# Antibody variants against a Microviridae nonstructural protein

The target is a nonstructural protein from unclassified Microviridae, possibly a single domain of it: MIYEVFSVYDKAVSAFLPPFQCRSKGEAIRSFTEAVNDPNKSFGKYATDYSLMGLGTWDDNSGMFLSHDPVRVIGANEVIDSDVFKPEDQVSSNGSARRVSM

The starting antibody Fv, with each chain numbered sequentially, is: VH: EVQLVQSGAEVKKPGASVKVSCKASGYSSDTYIMHWVRQAPGQGLEWIGGILIVLEKPKYRQKFQGRVTMTADTSTSTVYMELSSLRSEDTAVYYCARIELVTWRDFGGIAISVWGQGTLVTVSS VL: DVQVTQSPSSLSASVGDRVTITCRSSQVSSLRRRRALLSWYLHKPGKAPQLLIYETSNRASGVPDRFSGSGSGTDFTLTISSLQPEDFATYYCMQSFSRPLTFGQGTKVEIK

In silico complex, binder last:
Amino acid sequence: MIYEVFSVYDKAVSAFLPPFQCRSKGEAIRSFTEAVNDPNKSFGKYATDYSLMGLGTWDDNSGMFLSHDPVRVIGANEVIDSDVFKPEDQVSSNGSARRVSM
Amino acid sequence: EVQLVQSGAEVKKPGASVKVSCKASGYSSDTYIMHWVRQAPGQGLEWIGGILIVLEKPKYRQKFQGRVTMTADTSTSTVYMELSSLRSEDTAVYYCARIELVTWRDFGGIAISVWGQGTLVTVSS
Amino acid sequence: DVQVTQSPSSLSASVGDRVTITCRSSQVSSLRRRRALLSWYLHKPGKAPQLLIYETSNRASGVPDRFSGSGSGTDFTLTISSLQPEDFATYYCMQSFSRPLTFGQGTKVEIK
């Protein structure tokens, strides 16, 4: 079987997280969306920093990878349920303290 | 190359509903989020909401919550926006758009902004 | 909601003029070492909006070098270094670091 290979890119540190494989882009997007909205994971805290990236394929018969240049699939800020993509350290245009949206 | 083709203009009476379609063609498998934006006469652009297509998971601007429904049909690569309880203030050109919230430029990714041609919805007595 | 406010609302200019449009957001989205998710669009009547600038200062593909973006904190600027006949349009900034996505009220650039 041929799997598609993905990783999450962290723009804040210019690095890819460990790769993983899925049977389709749709499966990867579902899994990424769940991780972003999981309160026990950090992706939602800094949603503007993380993107799901396609990297290539993996064949479970041969154990062989075929890679390509990273291709952006979707950003964490595009799949997060919260309307505030960085809930910490927001400052208004007048320098006021952060306002929490209810 | 992705193109977004919208349904034609509509004339509606107050209190009715309208359903605008947006069909992705070309490389439609690359469209994961569809946004809807409108422009009333003499006004600026206004975001209505968006839908994560594969999960059919919409997010709506609060002022439209309860009046707008966004759905997707992946078999036809088509997204729909339905606006109910129409008022004269809803007269506008309605656009579907793929709007990049975060782009990847350092590895050959670029900002992508693809807009449909617009659908004029006129609400009049 | 994050508000973005443009200035001026309109301006008159001639071909060859340098044009500057500003956009101010009600909240700071700047992250340490990252550009704000602030974009600029060109819109002509009867046509779809066109992306010019994303992430404060990056030109979209196919956008001429005369368009440039800059800014930090809450203050952002679109500059057209030498206005061309095709540049007479309405310009919008948009913030995308918070939902709802919000546009500025627009700046109409007209022929003098």

All structures and outcomes here come from computational predictions of the interface, not from measurements.

## The first and second CDR loops

The first variant is light V28S. The valine sits in CDR-L1 and only grazes target V91. When the swap is modeled, the complex is about as stable as before, so the starting design remains the running best. The serine finds no lasting partner, and a new contact elsewhere, between heavy L101 and target V71, brings no evident benefit. The valine probably contributes too little to be missed.

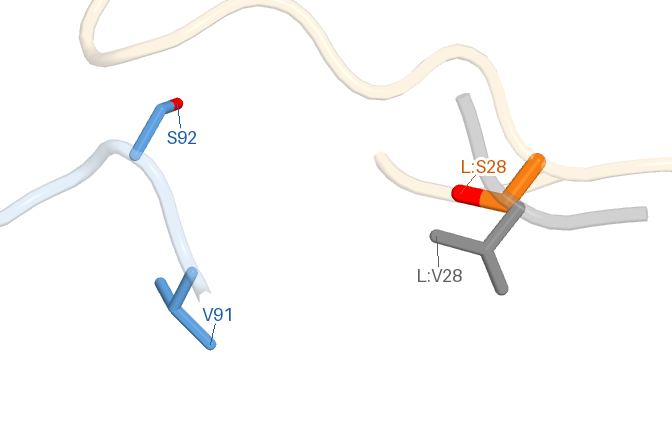
Light V28S is shown with target V91 and S92, the old side chain in gray, the new one in orange and the target's residues in blue. Only one of the repeated predictions is pictured each time, with dashes for its possible hydrogen bonds; the text follows the consensus of the predictions, so the two can differ.

Light E55Y replaces a CDR-L2 glutamate that forms a salt bridge with target K11. Here's what the swap does to this binder: it lowers predicted affinity. The variant cannot be placed reliably on the target, so its contacts are unknown. Tyrosine is uncharged, which makes the loss of the charge pair a likely cause.

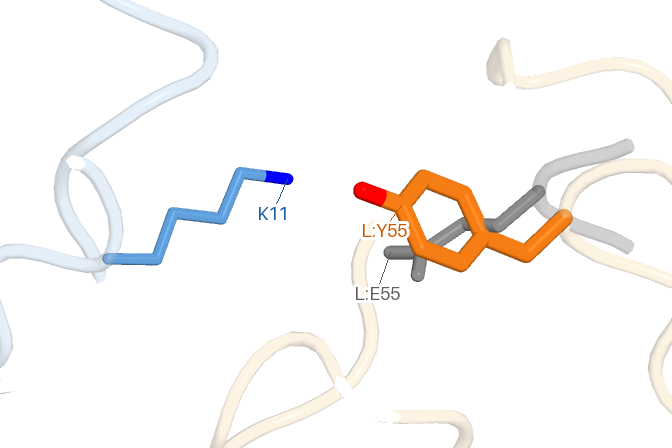
Light E55Y is shown with target K11.

The next variant joins heavy Y32R to light S30K/S96V. Heavy Y32, in CDR-H1, rests against target K25, I29 and V73. Light S30, in CDR-L1, has no regular partner, and light S96, in CDR-L3, brushes target N77 and F85. Note that together these swaps weaken predicted affinity. No dependable binding arrangement emerges. An arginine may be unwelcome beside the positive target K25, but either light swap could also be responsible.

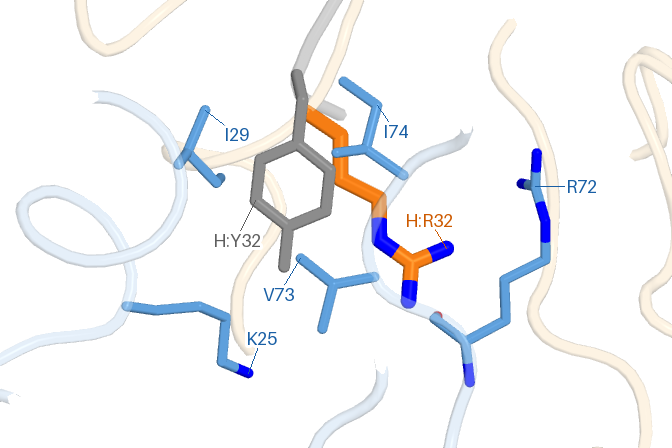
Heavy Y32R is shown with target K25, I29, R72, V73 and I74.

Heavy V54L comes with light S96Y/F97I. Heavy V54, in CDR-H2, lies against G26 and I29 on a target helix. Both light residues skim target F85, and light S96 also skims target N77. This variant's affinity is estimated to be lower than that of the running best. Its placement is uncertain. Leucine and tyrosine are larger than the residues they replace, so crowding is plausible, though no single swap can be blamed.

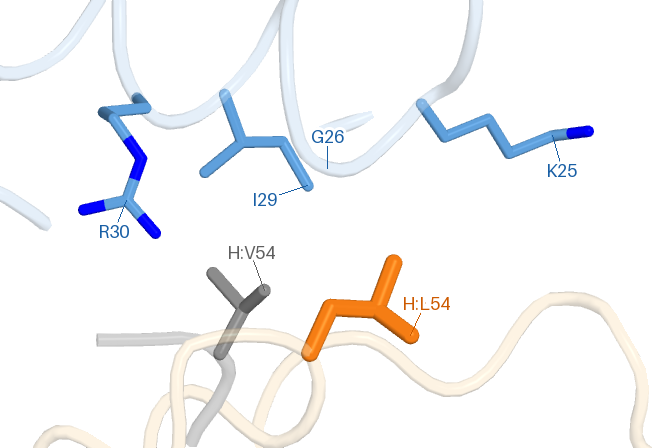
Heavy V54L is shown with target K25, G26, I29 and R30.

## Around target R72 and N77

Heavy V102G removes a side chain from CDR-H3, at a residue whose backbone hydrogen-bonds to target R72. The variant's predicted grip on the target is far tighter than before, and it becomes the running best. The binder settles into a different position, with the glycine only just reaching target R72. The contacts alone do not explain so large a gain. Glycine allows backbone angles that the branched valine disfavors, so it may let the loop, and with it the whole Fv, sit more comfortably.

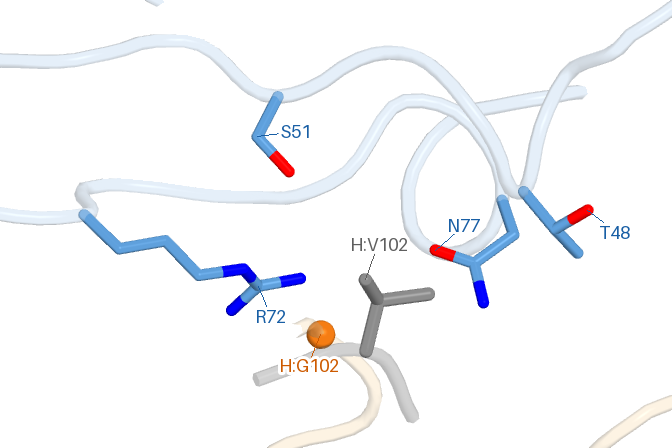
Heavy V102G is shown with target T48, S51, R72 and N77.

On that background, light S96R puts a long, positive side chain where serine makes glancing contact with target N77 and F85. When it is modeled, the complex is strongly destabilized. There is no trustworthy structure to inspect. Valine, tyrosine and arginine at this position have each appeared in a poorer variant, which suggests that space is limited, although only arginine is tested alone.

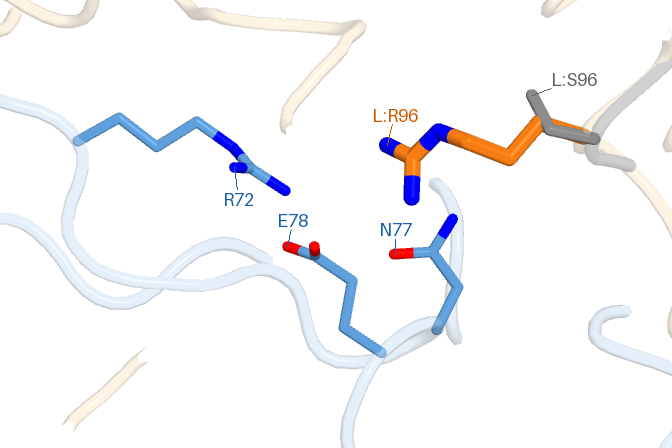
Light S96R, laid onto the earlier design's pose, is shown with target R72, N77 and E78.

## Target D81 and D83, and the strand at I74

Heavy K57Y exchanges a CDR-H2 lysine that is salt-bridged to target D81. Here's what the model expects of this swap: it lowers affinity sharply. The prediction does not settle on a bound arrangement. As at light position 55, an aromatic ring seems a poor substitute for a charge that complements the target.

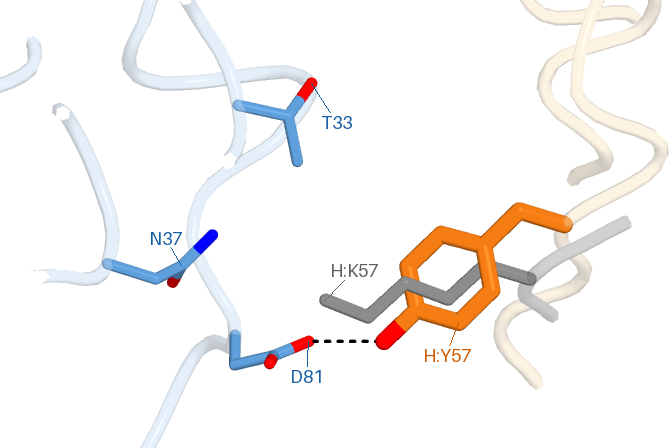
Heavy K57Y is shown with target T33, N37 and D81.

Heavy Y32P/T103N is combined with light P100R. Heavy Y32 leans on target K25, I29 and V73, heavy T103 in CDR-H3 meets target K11, and light P100 in CDR-L3 makes no consistent contact. Note that the combination improves predicted affinity, and all three swaps pass into the running best.

The binder shifts again. Heavy P32 now sits against target I74, heavy N103 hardly reaches target K11, and light R100 forms a salt bridge with target D83. Elsewhere, heavy D30 pairs with target K25, and heavy K59 moves its salt bridge from target D81 to D83. The new charge pairs may outweigh the contacts that heavy L101 and light R99 give up, but this variant cannot divide the credit among its swaps.

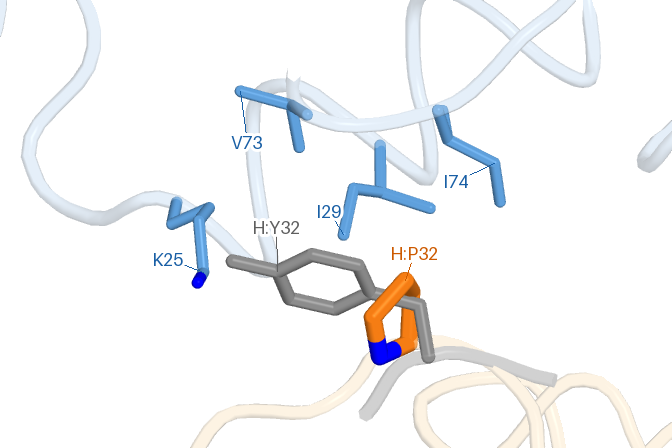
Heavy Y32P is shown with target K25, I29, V73 and I74.

Light R100P reverses just one of those swaps, taking away the arginine paired with target D83. The variant's affinity is estimated to be lower than that of the running best, so the arginine stays. Proline has no steady hold on the target, the binder moves, and heavy K59 also loses its bridge to target D83. A single reversal isolates one residue's contribution: light R100 helps, probably by anchoring this acidic loop.

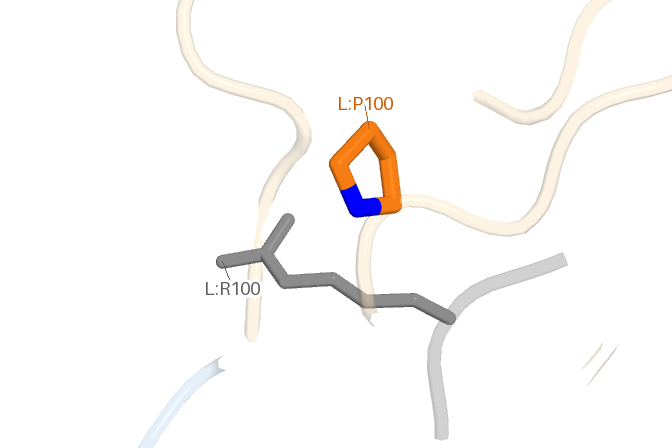
Light R100P is shown with the old binder laid onto the new pose and no target residue close enough to draw.

## The target's strands and the neighboring helix

Heavy L55W/E100K/I110T alters two loops. In CDR-H2, heavy L55 lies along target R30 and T33. In CDR-H3, heavy I110 presses against target R72, which heavy E100 touches only faintly. The modeled grip is far looser than before. The new contacts cannot be read with confidence. Tryptophan's bulk, a positive charge near target R72 and the loss of nonpolar packing are all possible causes.

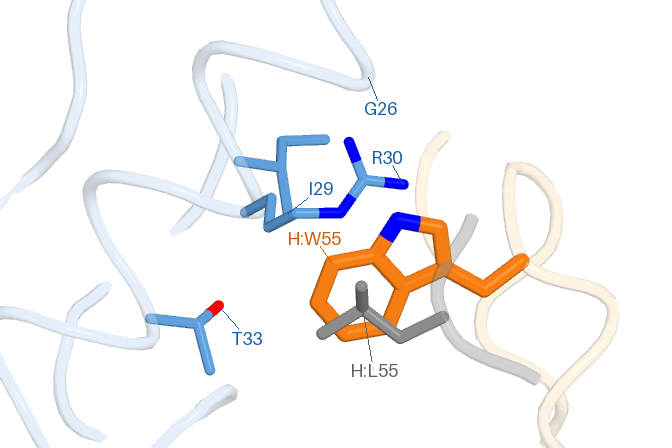
Heavy L55W is shown with target G26, I29, R30 and T33.

Heavy W104V/F107V arrives with light R32K. In CDR-H3, heavy W104 covers target Y9, M53 and P70, and heavy F107 meets target F16. Light R32, in CDR-L1, bridges to target D49 but also lies near the like-charged target R98. When these swaps are modeled, the complex is stabilized, and the variant becomes the running best.

Heavy V104 fits against target M53 and R72, heavy V107 takes over target P70, and light K32 has no lasting contact. Compact nonpolar side chains may suit this surface better than large rings, or the light swap may relieve some repulsion. The variant does not separate these explanations.

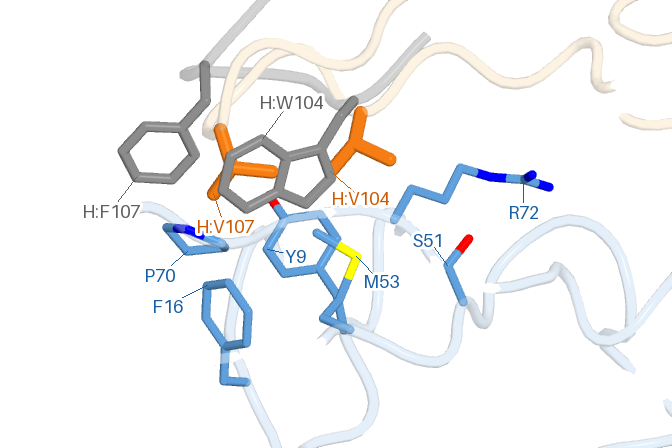
Heavy W104V/F107V is shown with target Y9, F16, S51, M53, P70 and R72.

Next is heavy P32M/I33V with light S30I. Both heavy residues rest on target I74, heavy I33 also meets target E78, and light S30 grazes target Q90. Here's what the set does to this binder: it lowers computed affinity. The methionine spreads across target K25, I29, V73 and I74, and light I30 reaches target F85. However, heavy V33 keeps only a faint touch on its partners, and heavy D30 loses its backbone hydrogen bond to target K25. Those losses may matter more than the added packing, so a side chain that touches more does not guarantee a better design.

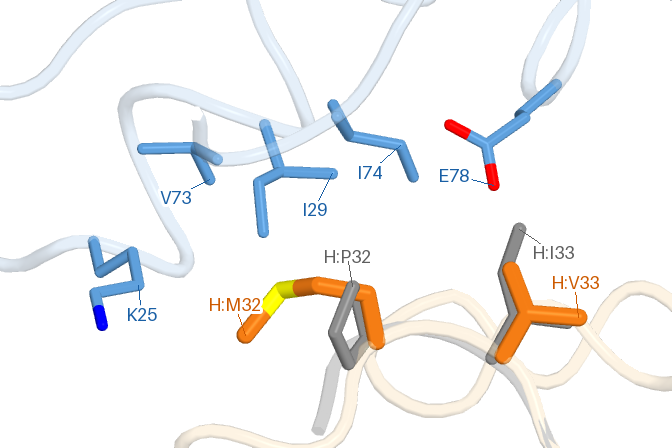
Heavy P32M/I33V is shown with target K25, I29, V73, I74 and E78.

## Target N77 to D83, and the helix face at G26

Heavy K57Y returns alongside light S98Y/R99S. Heavy K57 and light R99 both form salt bridges with target D81, and light R99 also holds target E78. Light S98 hydrogen-bonds to target D83 and to the backbone of target N77 and I80. Note that these swaps greatly weaken predicted affinity.

The binder is displaced, and heavy Y57 scarcely meets target D81. Light Y98 lies over target I80, D81 and S82, while light S99 hydrogen-bonds along the target backbone from N77 to I80. These contacts apparently cannot make up for the lost salt bridges and the hydrogen bonds of light S98.

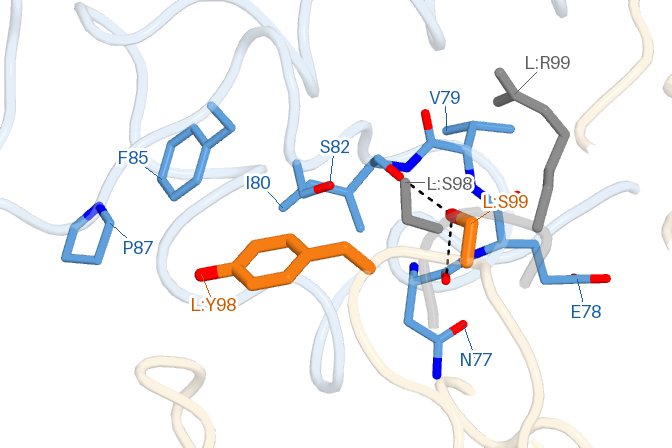
Light S98Y/R99S is shown with target N77, E78, V79, I80, S82, F85 and P87.

Heavy V54D changes the valine on target G26 and I29 into an acid of similar size. Its affinity is estimated to be far below that of the running best. The aspartate touches the same residues, which points to chemistry as the cause. A carboxylate pays heavily to shed its water, and neither glycine nor isoleucine offers a charge in return.

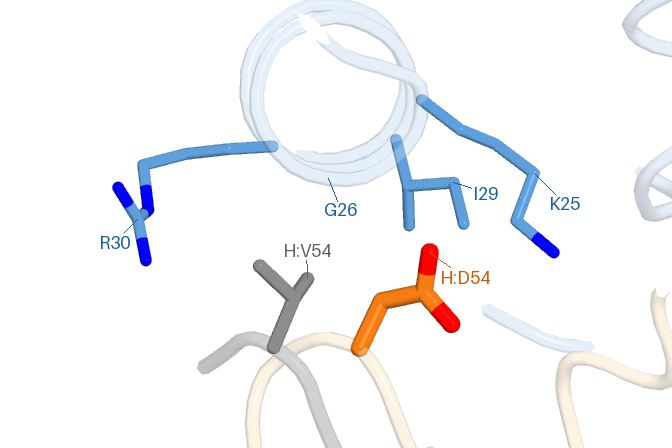
Heavy V54D is shown with target K25, G26, I29 and R30.

Light S98Y now appears alone, replacing the serine that hydrogen-bonds to target N77, I80 and D83. The predicted grip is much looser than before. Tyrosine again lies over target I80, D81 and S82 without those bonds. Light F97 also loses target N77 and I80, and heavy K57 loses its bridge to target D81, although heavy K59 gains one there. This swap is costly by itself, probably because the ring disrupts a close polar fit that its neighbors depend on.

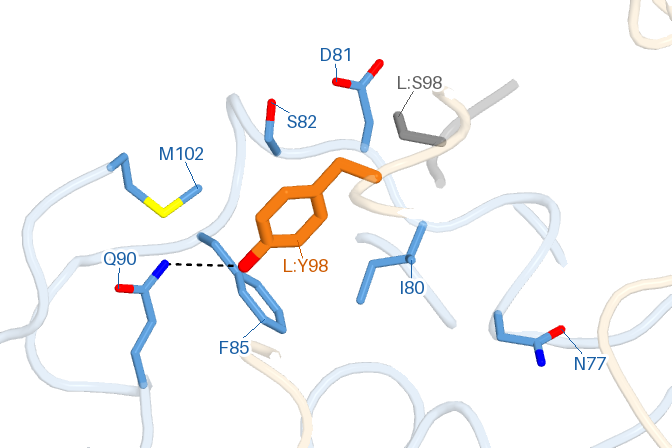
Light S98Y is shown with target residues including N77, I80, D81, S82 and F85.

Heavy V54Y/L55E/N103E changes the valine on target G26 and I29, the leucine on target R30 and T33, and the asparagine that skims target K11. When it is modeled, the complex is greatly destabilized. Heavy Y54 keeps the valine's partners, and heavy E103 still only skims target K11. Heavy E55 gains a salt bridge with target R30 but leaves target T33, while heavy K57 loses its bridge to target D81. The helix may prefer modest nonpolar side chains even when a charge pair is available, though these swaps are not tested separately.

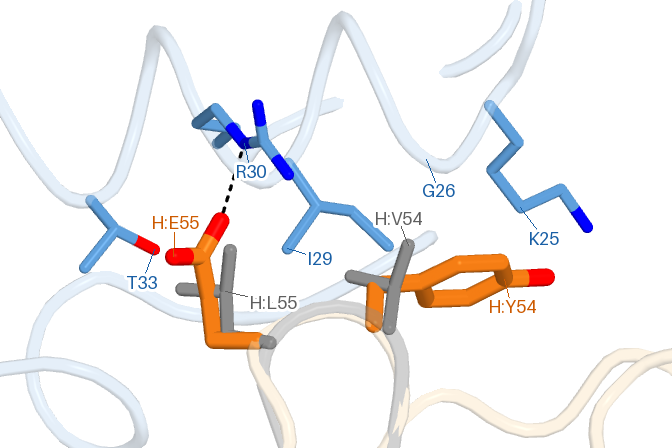
Heavy V54Y/L55E is shown with target K25, G26, I29, R30 and T33.

## CDR-H1 beside target I74

Heavy P32I/I33H is paired with light R100N. The two heavy residues sit on target I74, with heavy I33 also on target E78, and light R100 bridges to target D83. Here's what these swaps are predicted to do: they lower affinity by a wide margin. No reliable complex is obtained. Losing light R100 has already proved costly, and the CDR-H1 swaps may add to that penalty.

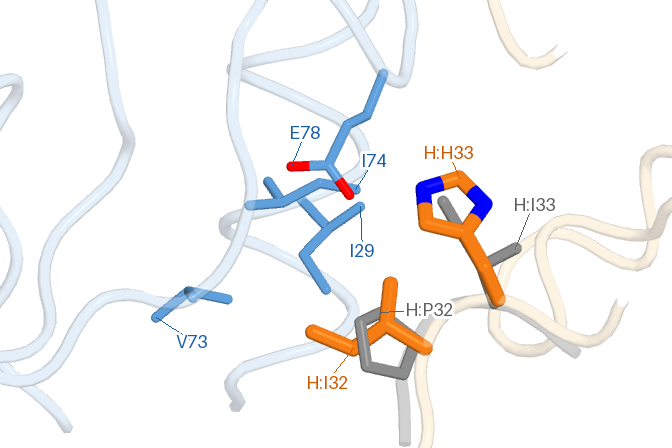
Heavy P32I/I33H is shown with target I29, V73, I74 and E78.

Heavy P32Y restores the starting tyrosine in place of the proline on target I74. Note that this reversal severely weakens predicted affinity. The binder moves, and the tyrosine merely brushes target E78 without regaining its original partners. Heavy D30 loses its hydrogen bond and salt bridge to target K25, and heavy I33 comes off target I74. New CDR-H3 contacts do not compensate. Proline's constrained backbone probably shapes CDR-H1 so that its neighbors can engage the target.

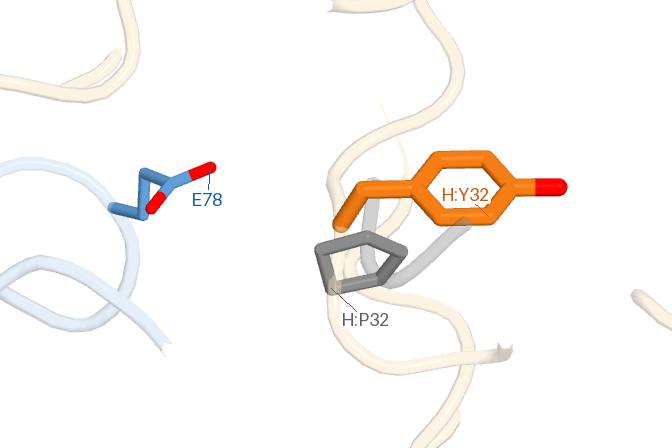
Heavy P32Y is shown with target E78, the old binder laid onto the new pose.

## The whole interface

The best design overall carries heavy Y32P/V102G/T103N/W104V/F107V and light R32K/P100R. It is predicted to bind far better than the start, and its interface is modeled with confidence.

Its sequence is: VH: EVQLVQSGAEVKKPGASVKVSCKASGYSSDTPIMHWVRQAPGQGLEWIGGILIVLEKPKYRQKFQGRVTMTADTSTSTVYMELSSLRSEDTAVYYCARIELGNVRDVGGIAISVWGQGTLVTVSS VL: DVQVTQSPSSLSASVGDRVTITCRSSQVSSLKRRRALLSWYLHKPGKAPQLLIYETSNRASGVPDRFSGSGSGTDFTLTISSLQPEDFATYYCMQSFSRRLTFGQGTKVEIK

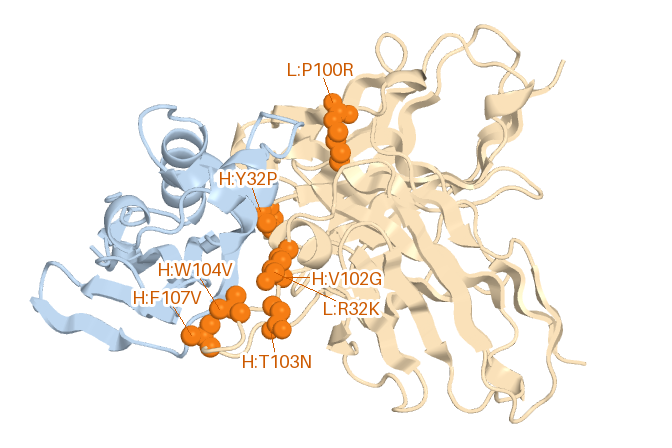
The whole final complex is shown with the target in pale blue, the binder in pale orange and the side chains that differ from the start as orange spheres.

The predictions favor positive side chains around the target's acidic loop, with heavy K57 and light R99 facing target D81, and heavy K59 and light R100 facing target D83. Among them, light position 98 is best served by a small hydrogen-bonding serine, next to light F97 on target N77, I80 and F85. Charges are matched elsewhere too: light E55 with target K11, heavy D30 with target K25, and light R33 with target D49. Of the charged positions, single swaps support heavy K57, light E55 and light R100, while the others rest mainly on modeled contacts.

On the target's helix and strands, the predictions favor moderately sized nonpolar residues: heavy V54 and L55 along target G26 to T33, and heavy P32 and I33 on target I74. In CDR-H3 they favor glycine at heavy 102 and, less certainly, valines at heavy 104 and 107 against target M53, R72 and P70. They argue against an acid at heavy 54, bulk at light 96 or 98, replacing the proline at heavy 32, and trading the salt bridges of heavy K57 or light E55 for an aromatic ring.